# Fitting a nanobody to a homing endonuclease

The target is a LAGLIDADG homing endonuclease from Araneoidea, possibly just one domain of it. The site combines helical surface with neighbouring loops.

Target sequence: MNEKEKRGLAELLGEMSVQDLIEIANLTTNHLAKYDVGVRSNVVINDIIENASTSSEILHRQKVLKDVLYKYLKKNGVAVKAKGRRQDYIRSCLTLWGTTDHLKIDNDENTRQTRSGRIHI

Starting nanobody, 119 residues: ELQLVESGGGLVQAGGSLTVSCAASGFTLFGSSVGWSRQAPGKERELVAAILFDGSAEYADTVKGRFTISRDNAKNTLYLQMNSLKPEDTAMYYCAKLRSVVSGRADYWGQGTQVTVSG

Co-folded model of the target and the binder:
Amino acid sequence: MNEKEKRGLAELLGEMSVQDLIEIANLTTNHLAKYDVGVRSNVVINDIIENASTSSEILHRQKVLKDVLYKYLKKNGVAVKAKGRRQDYIRSCLTLWGTTDHLKIDNDENTRQTRSGRIHI
Amino acid sequence: ELQLVESGGGLVQAGGSLTVSCAASGFTLFGSSVGWSRQAPGKERELVAAILFDGSAEYADTVKGRFTISRDNAKNTLYLQMNSLKPEDTAMYYCAKLRSVVSGRADYWGQGTQVTVSG
């Protein structure tokens, strides 16, 4: 993941409960750590980010709900439909972070800005 | 070709202070989860301090308030300032590139530097 993905994903995950974050971390890390009662969300999020192959992998987790995605996108100034599809919100997050499918490809900032401005509605 | 090289260990009196350093090569400390683990004879390795990917610091309860982790991004060097040292702090101290801050699991470890606290 690039730095923009890591920061964006960490902000998005920061809107979630620690219990949902633990579930994501267990799946992402193959139960590498045991998360005790009272564990702080920031260390759980860090474990997710250090072990995820892509940000898309995490956004597709069942516990990453539409409401979390919508709230994050609105907070970050992305125009999105209030009753949009979850997959469209995920695509908007990936566009905002300047990322695509996992390959060592150059992200064209001009192309990404144009797509972001055209994806909503 | 990732390398982590610790230095600055030694003998210190109880109540004293010591700083250990870790020179990293083959990767950039900035944006990585990195930390210090220690292992005393007959004990499991334990993570005592970490810098998370976002630059925030985390400490084990046993060292909180006494130890300070920091990094110099220009030198690609990680530091552990240890104050108010106790005999139970005696261990081999390892620099690590971390997979998990909670478990203390690492992708890479250094050779370690010995810290001995006499009391």

Numbering runs sequentially along each chain, without an antibody scheme. The site centres on the target's helix from N42 to N51, flanked by its loop residues L32, A33, Y35 and R40 and its helical E3 and K6. Below, residues are the binder's unless marked as the target's.

Every structure and outcome here reflects a computer prediction, with nothing measured at the bench. Each round makes substitutions in the parent, the best design so far, and is judged against it.

## CDR2's edge and the CDR3 loop

Problem 1: Plainly, does E58→Q help or harm binding?

Solution: It is predicted to harm it. E58 forms a salt bridge with target R40 and a hydrogen bond to target N42. Glutamine still hydrogen-bonds to target R40 and rests against target V43, but loses the charge pairing and the bond to target N42, which probably explains the drop.

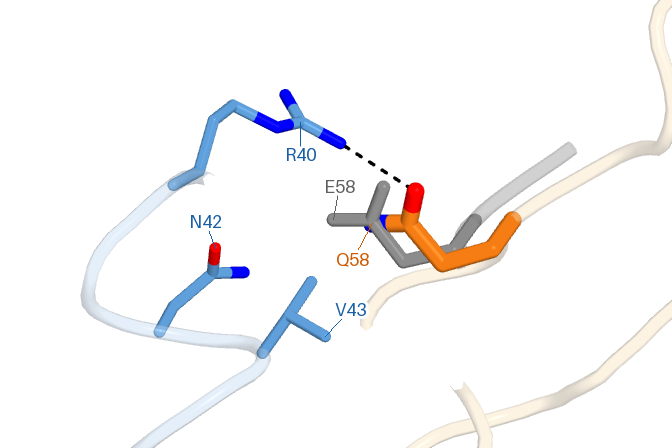
E58→Q, with the old side chain gray, the new one orange, and target R40, N42 and V43 blue. Each close-up shows one of several predicted models, with close polar atoms joined by dashes; some don't hold up in repeat predictions, and the text doesn't count them.

Problem 2: What impact does L98→R have on binding strength?

Solution: Predicted strength falls sharply. Either side chain only grazes target E50, so the damage seems indirect. S33 loses a hydrogen bond to target E50, while S100 and V102 lose touch with target L32 and A33, respectively. New CDR3 contacts with target V43 and K34 apparently cannot compensate.

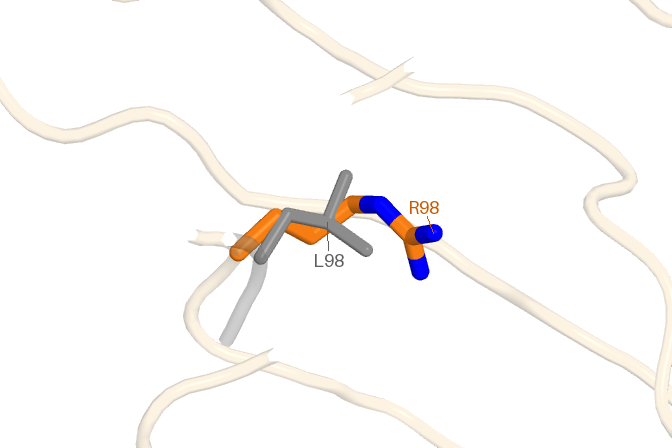
L98→R, with no target residue near enough to draw.

Problem 3: What happens to binding with V102→A and R105→V?

Solution: It likely goes up, and this variant becomes the parent. Alanine keeps target Y35 but gives up target A33, V43 and D47, while V101 gains contact with target V43. V105 lies against target L32, as arginine did. Smaller side chains may let CDR3 settle better, though neither substitution can take sole credit.

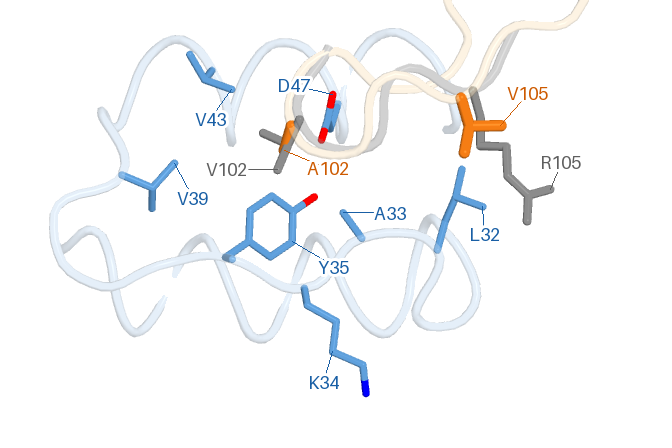
V102→A and R105→V near target L32, A33, Y35, V43 and D47.

Problem 4: Before ordering V101→S with V105→G, should we expect better or worse binding?

Solution: Expect much worse. In the parent, V101 touches target V43 and V105 touches target L32; the variant cannot be placed reliably. Removing these hydrophobic side chains, and perhaps loosening the loop with glycine, could be responsible.

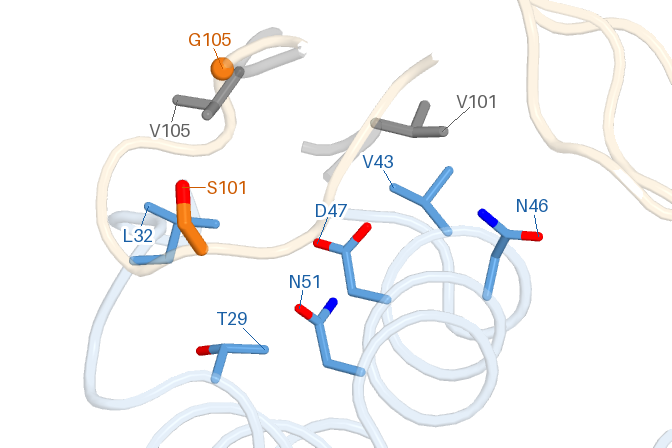
V101→S and V105→G overlaid on the parent's pose, near target L32, V43 and D47.

## CDR1, CDR2 and their neighbours along the helices

Problem 5: Would G31→Y with F53→I cost the binder its grip?

Solution: No, the modelled grip stays about the same, and the parent is kept. Where glycine only brushed the surface, Y31 hydrogen-bonds to target E3 and, through its backbone, target K6. I53 trades target K6 and A10 for target E50. Nearby, L52 gains target V43, and S56 replaces E58 in bonding to target N42. Gains and losses may cancel.

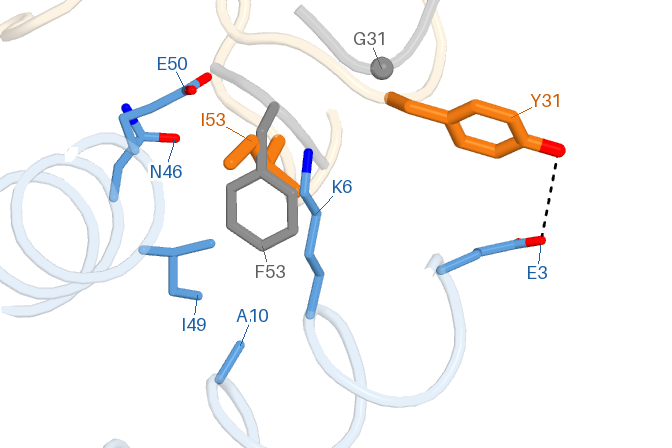
G31→Y and F53→I near target E3, K6, A10, N46, I49 and E50.

Problem 6: Does S33→L help or harm?

Solution: It does great harm to predicted binding. S33 hydrogen-bonds to target N46 and E50, and its backbone also bonds to the latter. Leucine merely leans on target E50. This polar spot appears to suit a small hydroxyl group far better than a bulky hydrocarbon.

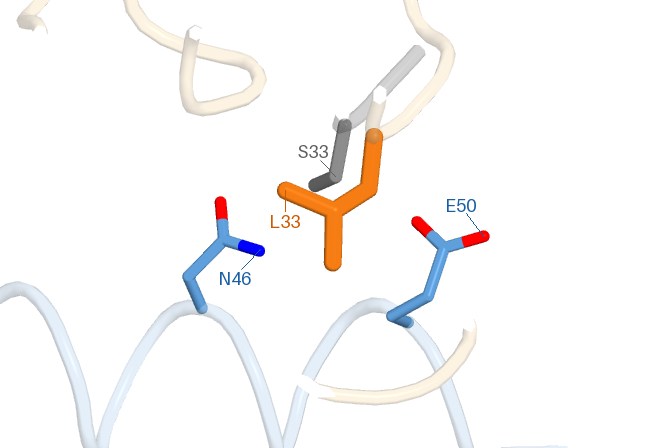
S33→L beside target N46 and E50.

Problem 7: How do E58→D and V101→W affect binding strength?

Solution: Computed strength decreases steeply. The shorter aspartate keeps the salt bridge with target R40 but no longer reaches target N42 or V43. W101 still touches target V43 but loses the backbone hydrogen bond to target D47. F53 gains target I45. Either substitution, or both, could be at fault.

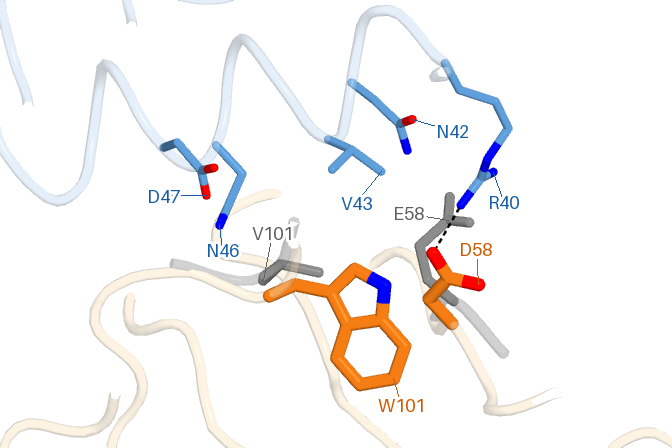
E58→D and V101→W near target R40, N42, V43 and D47.

Problem 8: What happens to binding with F53→L?

Solution: It likely rises, and L53 is carried forward in the new parent. Leucine gives up the ring's contacts with target K6 and A10, keeps target N46 and I49, and adds target E50. The backbone bond to target N46 survives, and L52 gains target V43. A smaller hydrophobic side chain may seat CDR2 more snugly on the central helix.

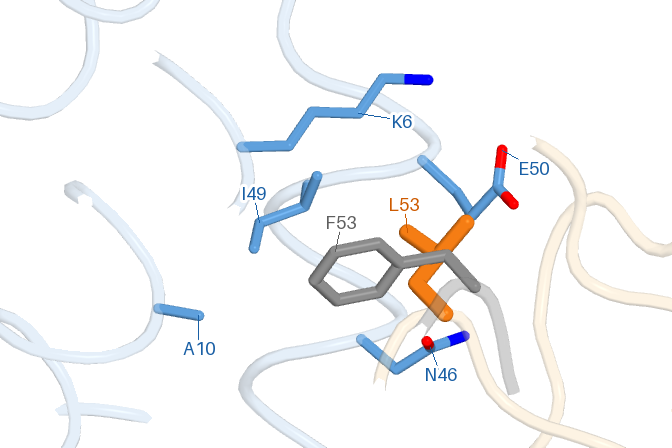
F53→L among target K6, A10, N46, I49 and E50.

Problem 9: If we order S33→E with A102→Y, is it likely to bind better or worse than the parent?

Solution: Far worse, by prediction. No dependable binding arrangement emerges. Glutamate would put a negative charge where S33 bonds to the acidic target E50, and tyrosine might crowd the spot where A102 meets target Y35. This round cannot separate the effects.

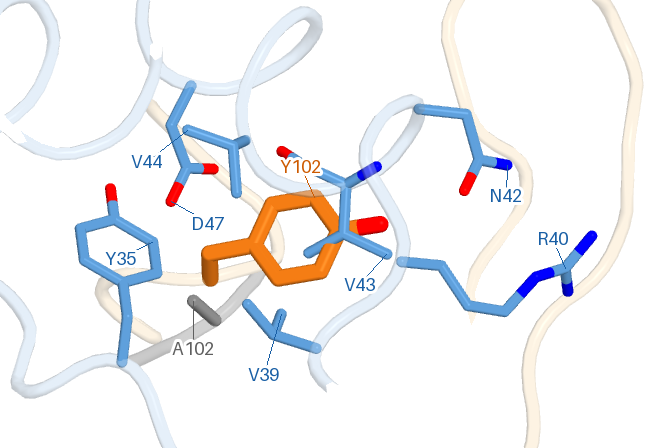
A102→Y overlaid on the parent's pose, near target Y35, R40, V43 and D47.

## Around the target's central helix

Problem 10: Would R99→L lose grip on the target?

Solution: Yes, the modelled grip loosens. The backbone hydrogen bond to target N51 remains, but arginine's packing against target L32 and N51 disappears. Leucine is more hydrophobic, yet it may lack the necessary reach.

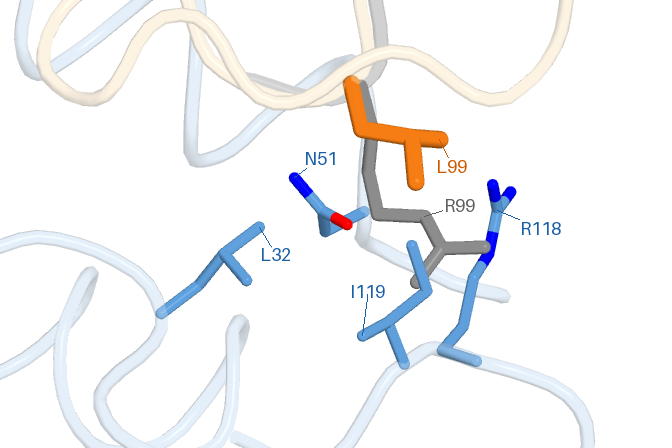
R99→L with target L32, N51, R118 and I119.

Problem 11: Do L53→F and V101→S help or harm?

Solution: They are predicted to harm binding badly. Phenylalanine regains target K6 and A10 and drops target E50, undoing round 8. S101 keeps the backbone bond to target D47 but exchanges contact with target V43 for a hydrogen bond to target N46. The size of the fall suggests that this polar exchange adds to the cost of the reversal.

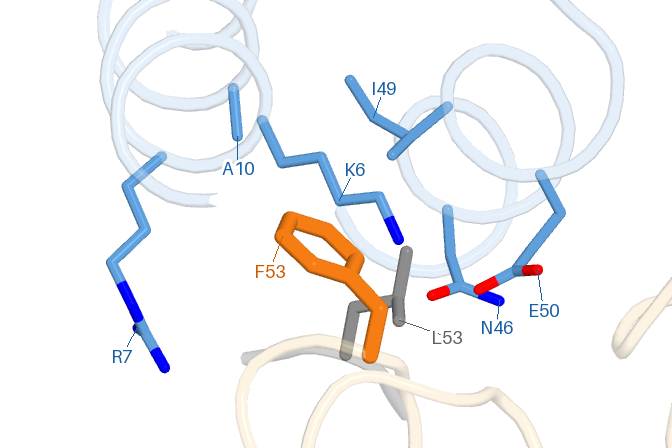
L53→F near target K6, A10, N46, I49 and E50.

Problem 12: What is the impact of S33→R?

Solution: Predicted binding strength plunges. Serine's bonds to target N46 and E50 give way to a complex too uncertain to interpret. Arginine could in principle pair with target E50, but it is probably too large for this space.

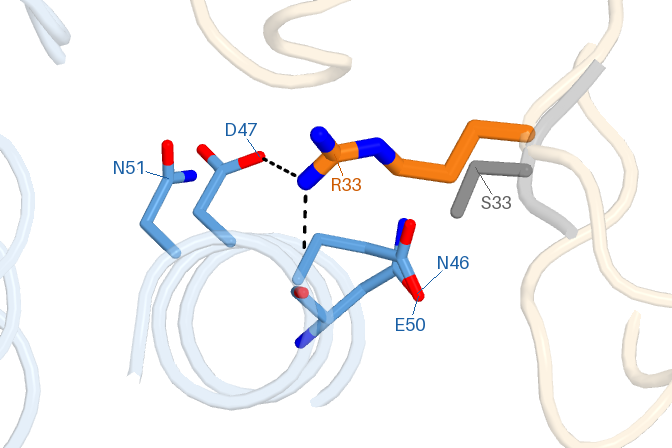
S33→R near target N46, D47, E50 and N51.

Problem 13: What becomes of binding with L52→N?

Solution: It likely goes far down. L52 lies across target N42, V43 and N46, whereas the variant has no reliable placement. Asparagine is similar in size but polar, which suggests that this patch needs nonpolar cover despite its own asparagines.

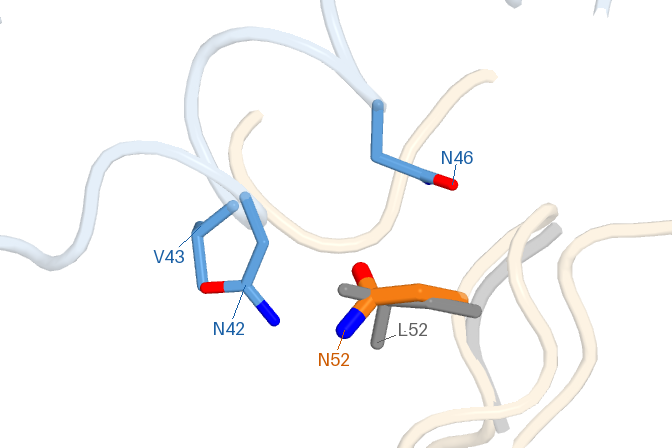
L52→N overlaid on the parent's pose, beside target N42, V43 and N46.

Problem 14: Would S33→A with L98→I be a better or worse binder to order?

Solution: Much worse, in the prediction. Alanine keeps the backbone bond and packing with target E50 but cannot make serine's side-chain bonds to target N46 and E50. Position 98 still only skims target E50. The missing hydroxyl is a plausible cause, although isoleucine may also disturb CDR3.

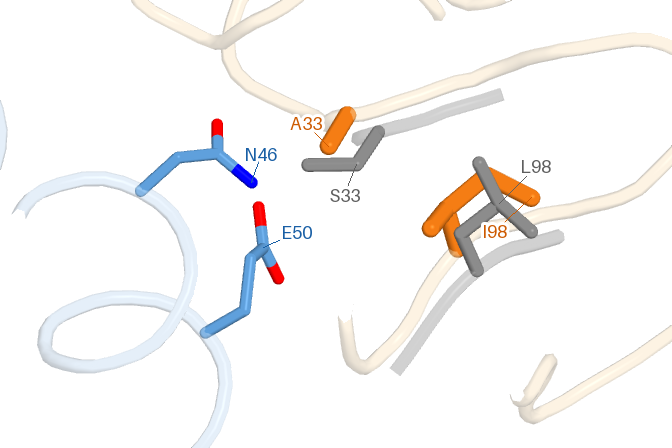
S33→A and L98→I with target N46 and E50.

Problem 15: Would L53→K loosen the binder's hold?

Solution: Yes, the computed hold weakens greatly. Leucine nestles against target N46, I49 and E50; with lysine, the binder finds no convincing position. The cost of burying a charge against target I49 may outweigh any attraction to target E50.

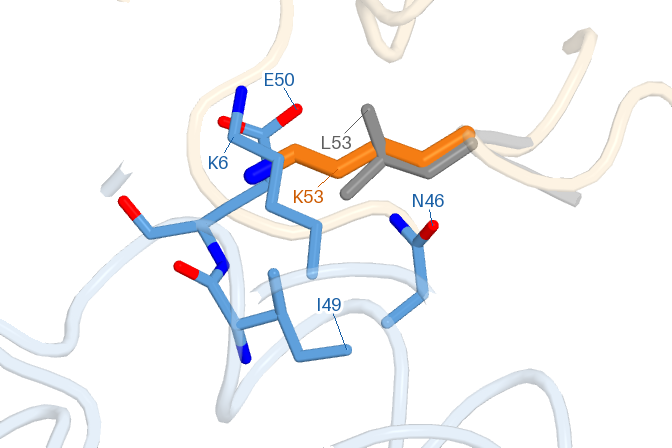
L53→K overlaid on the parent's pose, near target K6, N46, I49 and E50.

Problem 16: Put simply, do L52→W and L98→A help or harm?

Solution: They severely harm predicted binding. In the parent, L52 fits against target N42, V43 and N46, while L98 hardly meets target E50. The variant's contacts are uncertain. Tryptophan may be too bulky, alanine may leave CDR3 poorly supported, or both.

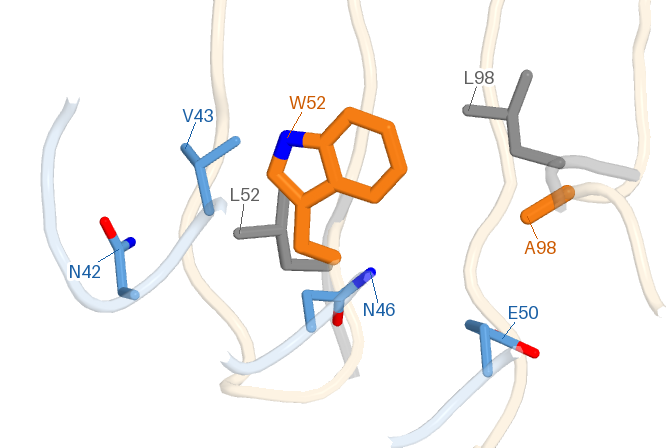
L52→W and L98→A overlaid on the parent's pose, near target N42, V43, N46 and E50.

Problem 17: What happens with V101→S and A102→V?

Solution: Binding likely drops a long way. The parent's V101 meets target V43 and D47, and its A102 meets target Y35, but the variant offers no trustworthy geometry to compare. Every variant containing V101→S fares much worse, which casts suspicion on it, though it is never tested alone.

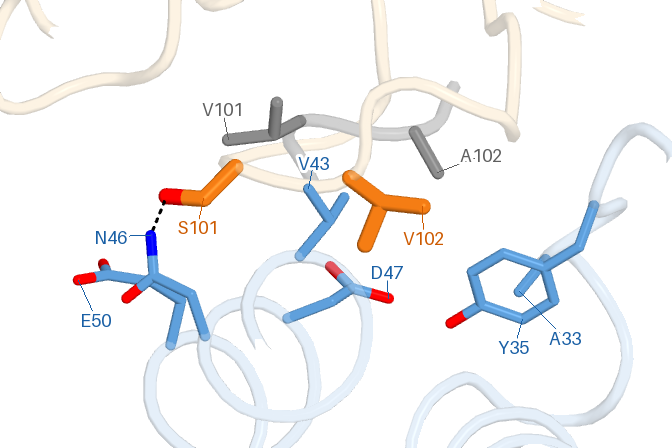
V101→S and A102→V near target A33, Y35, V43 and D47.

## The interface as a whole

The best design overall comes from round 8. It carries F53→L, V102→A and R105→V, and is predicted to bind better than the start, with a confidently modelled interface.

Final sequence: ELQLVESGGGLVQAGGSLTVSCAASGFTLFGSSVGWSRQAPGKERELVAAILLDGSAEYADTVKGRFTISRDNAKNTLYLQMNSLKPEDTAMYYCAKLRSVASGVADYWGQGTQVTVSG

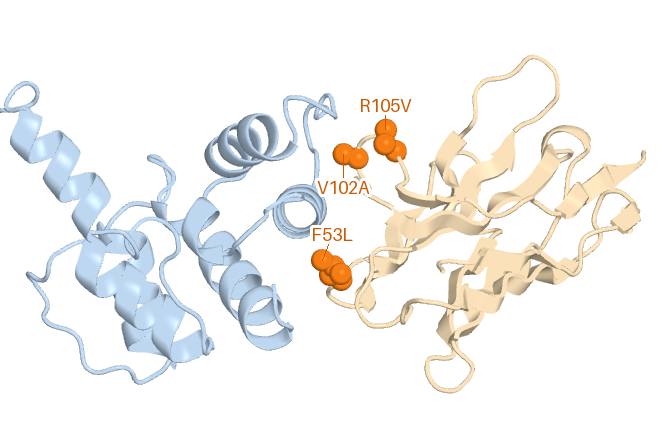
The final complex, with the target pale blue, the binder pale orange, and side chains that differ from the start as orange spheres.

The predictions favor a binder that combines precise polar contacts with modest hydrophobic side chains along the central helix. S33 supplies a small hydroxyl for target N46 and E50, and E58 supplies a negative charge for target R40. L52 and L53 cover the helix, while V101 touches target V43 and bonds through its backbone to target D47.

Toward the target's loops, the predictions favor the long R99 against target L32 and N51, and the compact pair A102 and V105 against target Y35 and L32. Position 31 appears more tolerant, accepting tyrosine at least alongside I53.

They argue against enlarging S33, putting polar or charged groups at 52 and 53, and neutralizing E58. From paired substitutions, they also caution against serine at 101 and tryptophan at 52 or 101. L98 looks best left alone, since a residue that scarcely meets the target may still position those that do.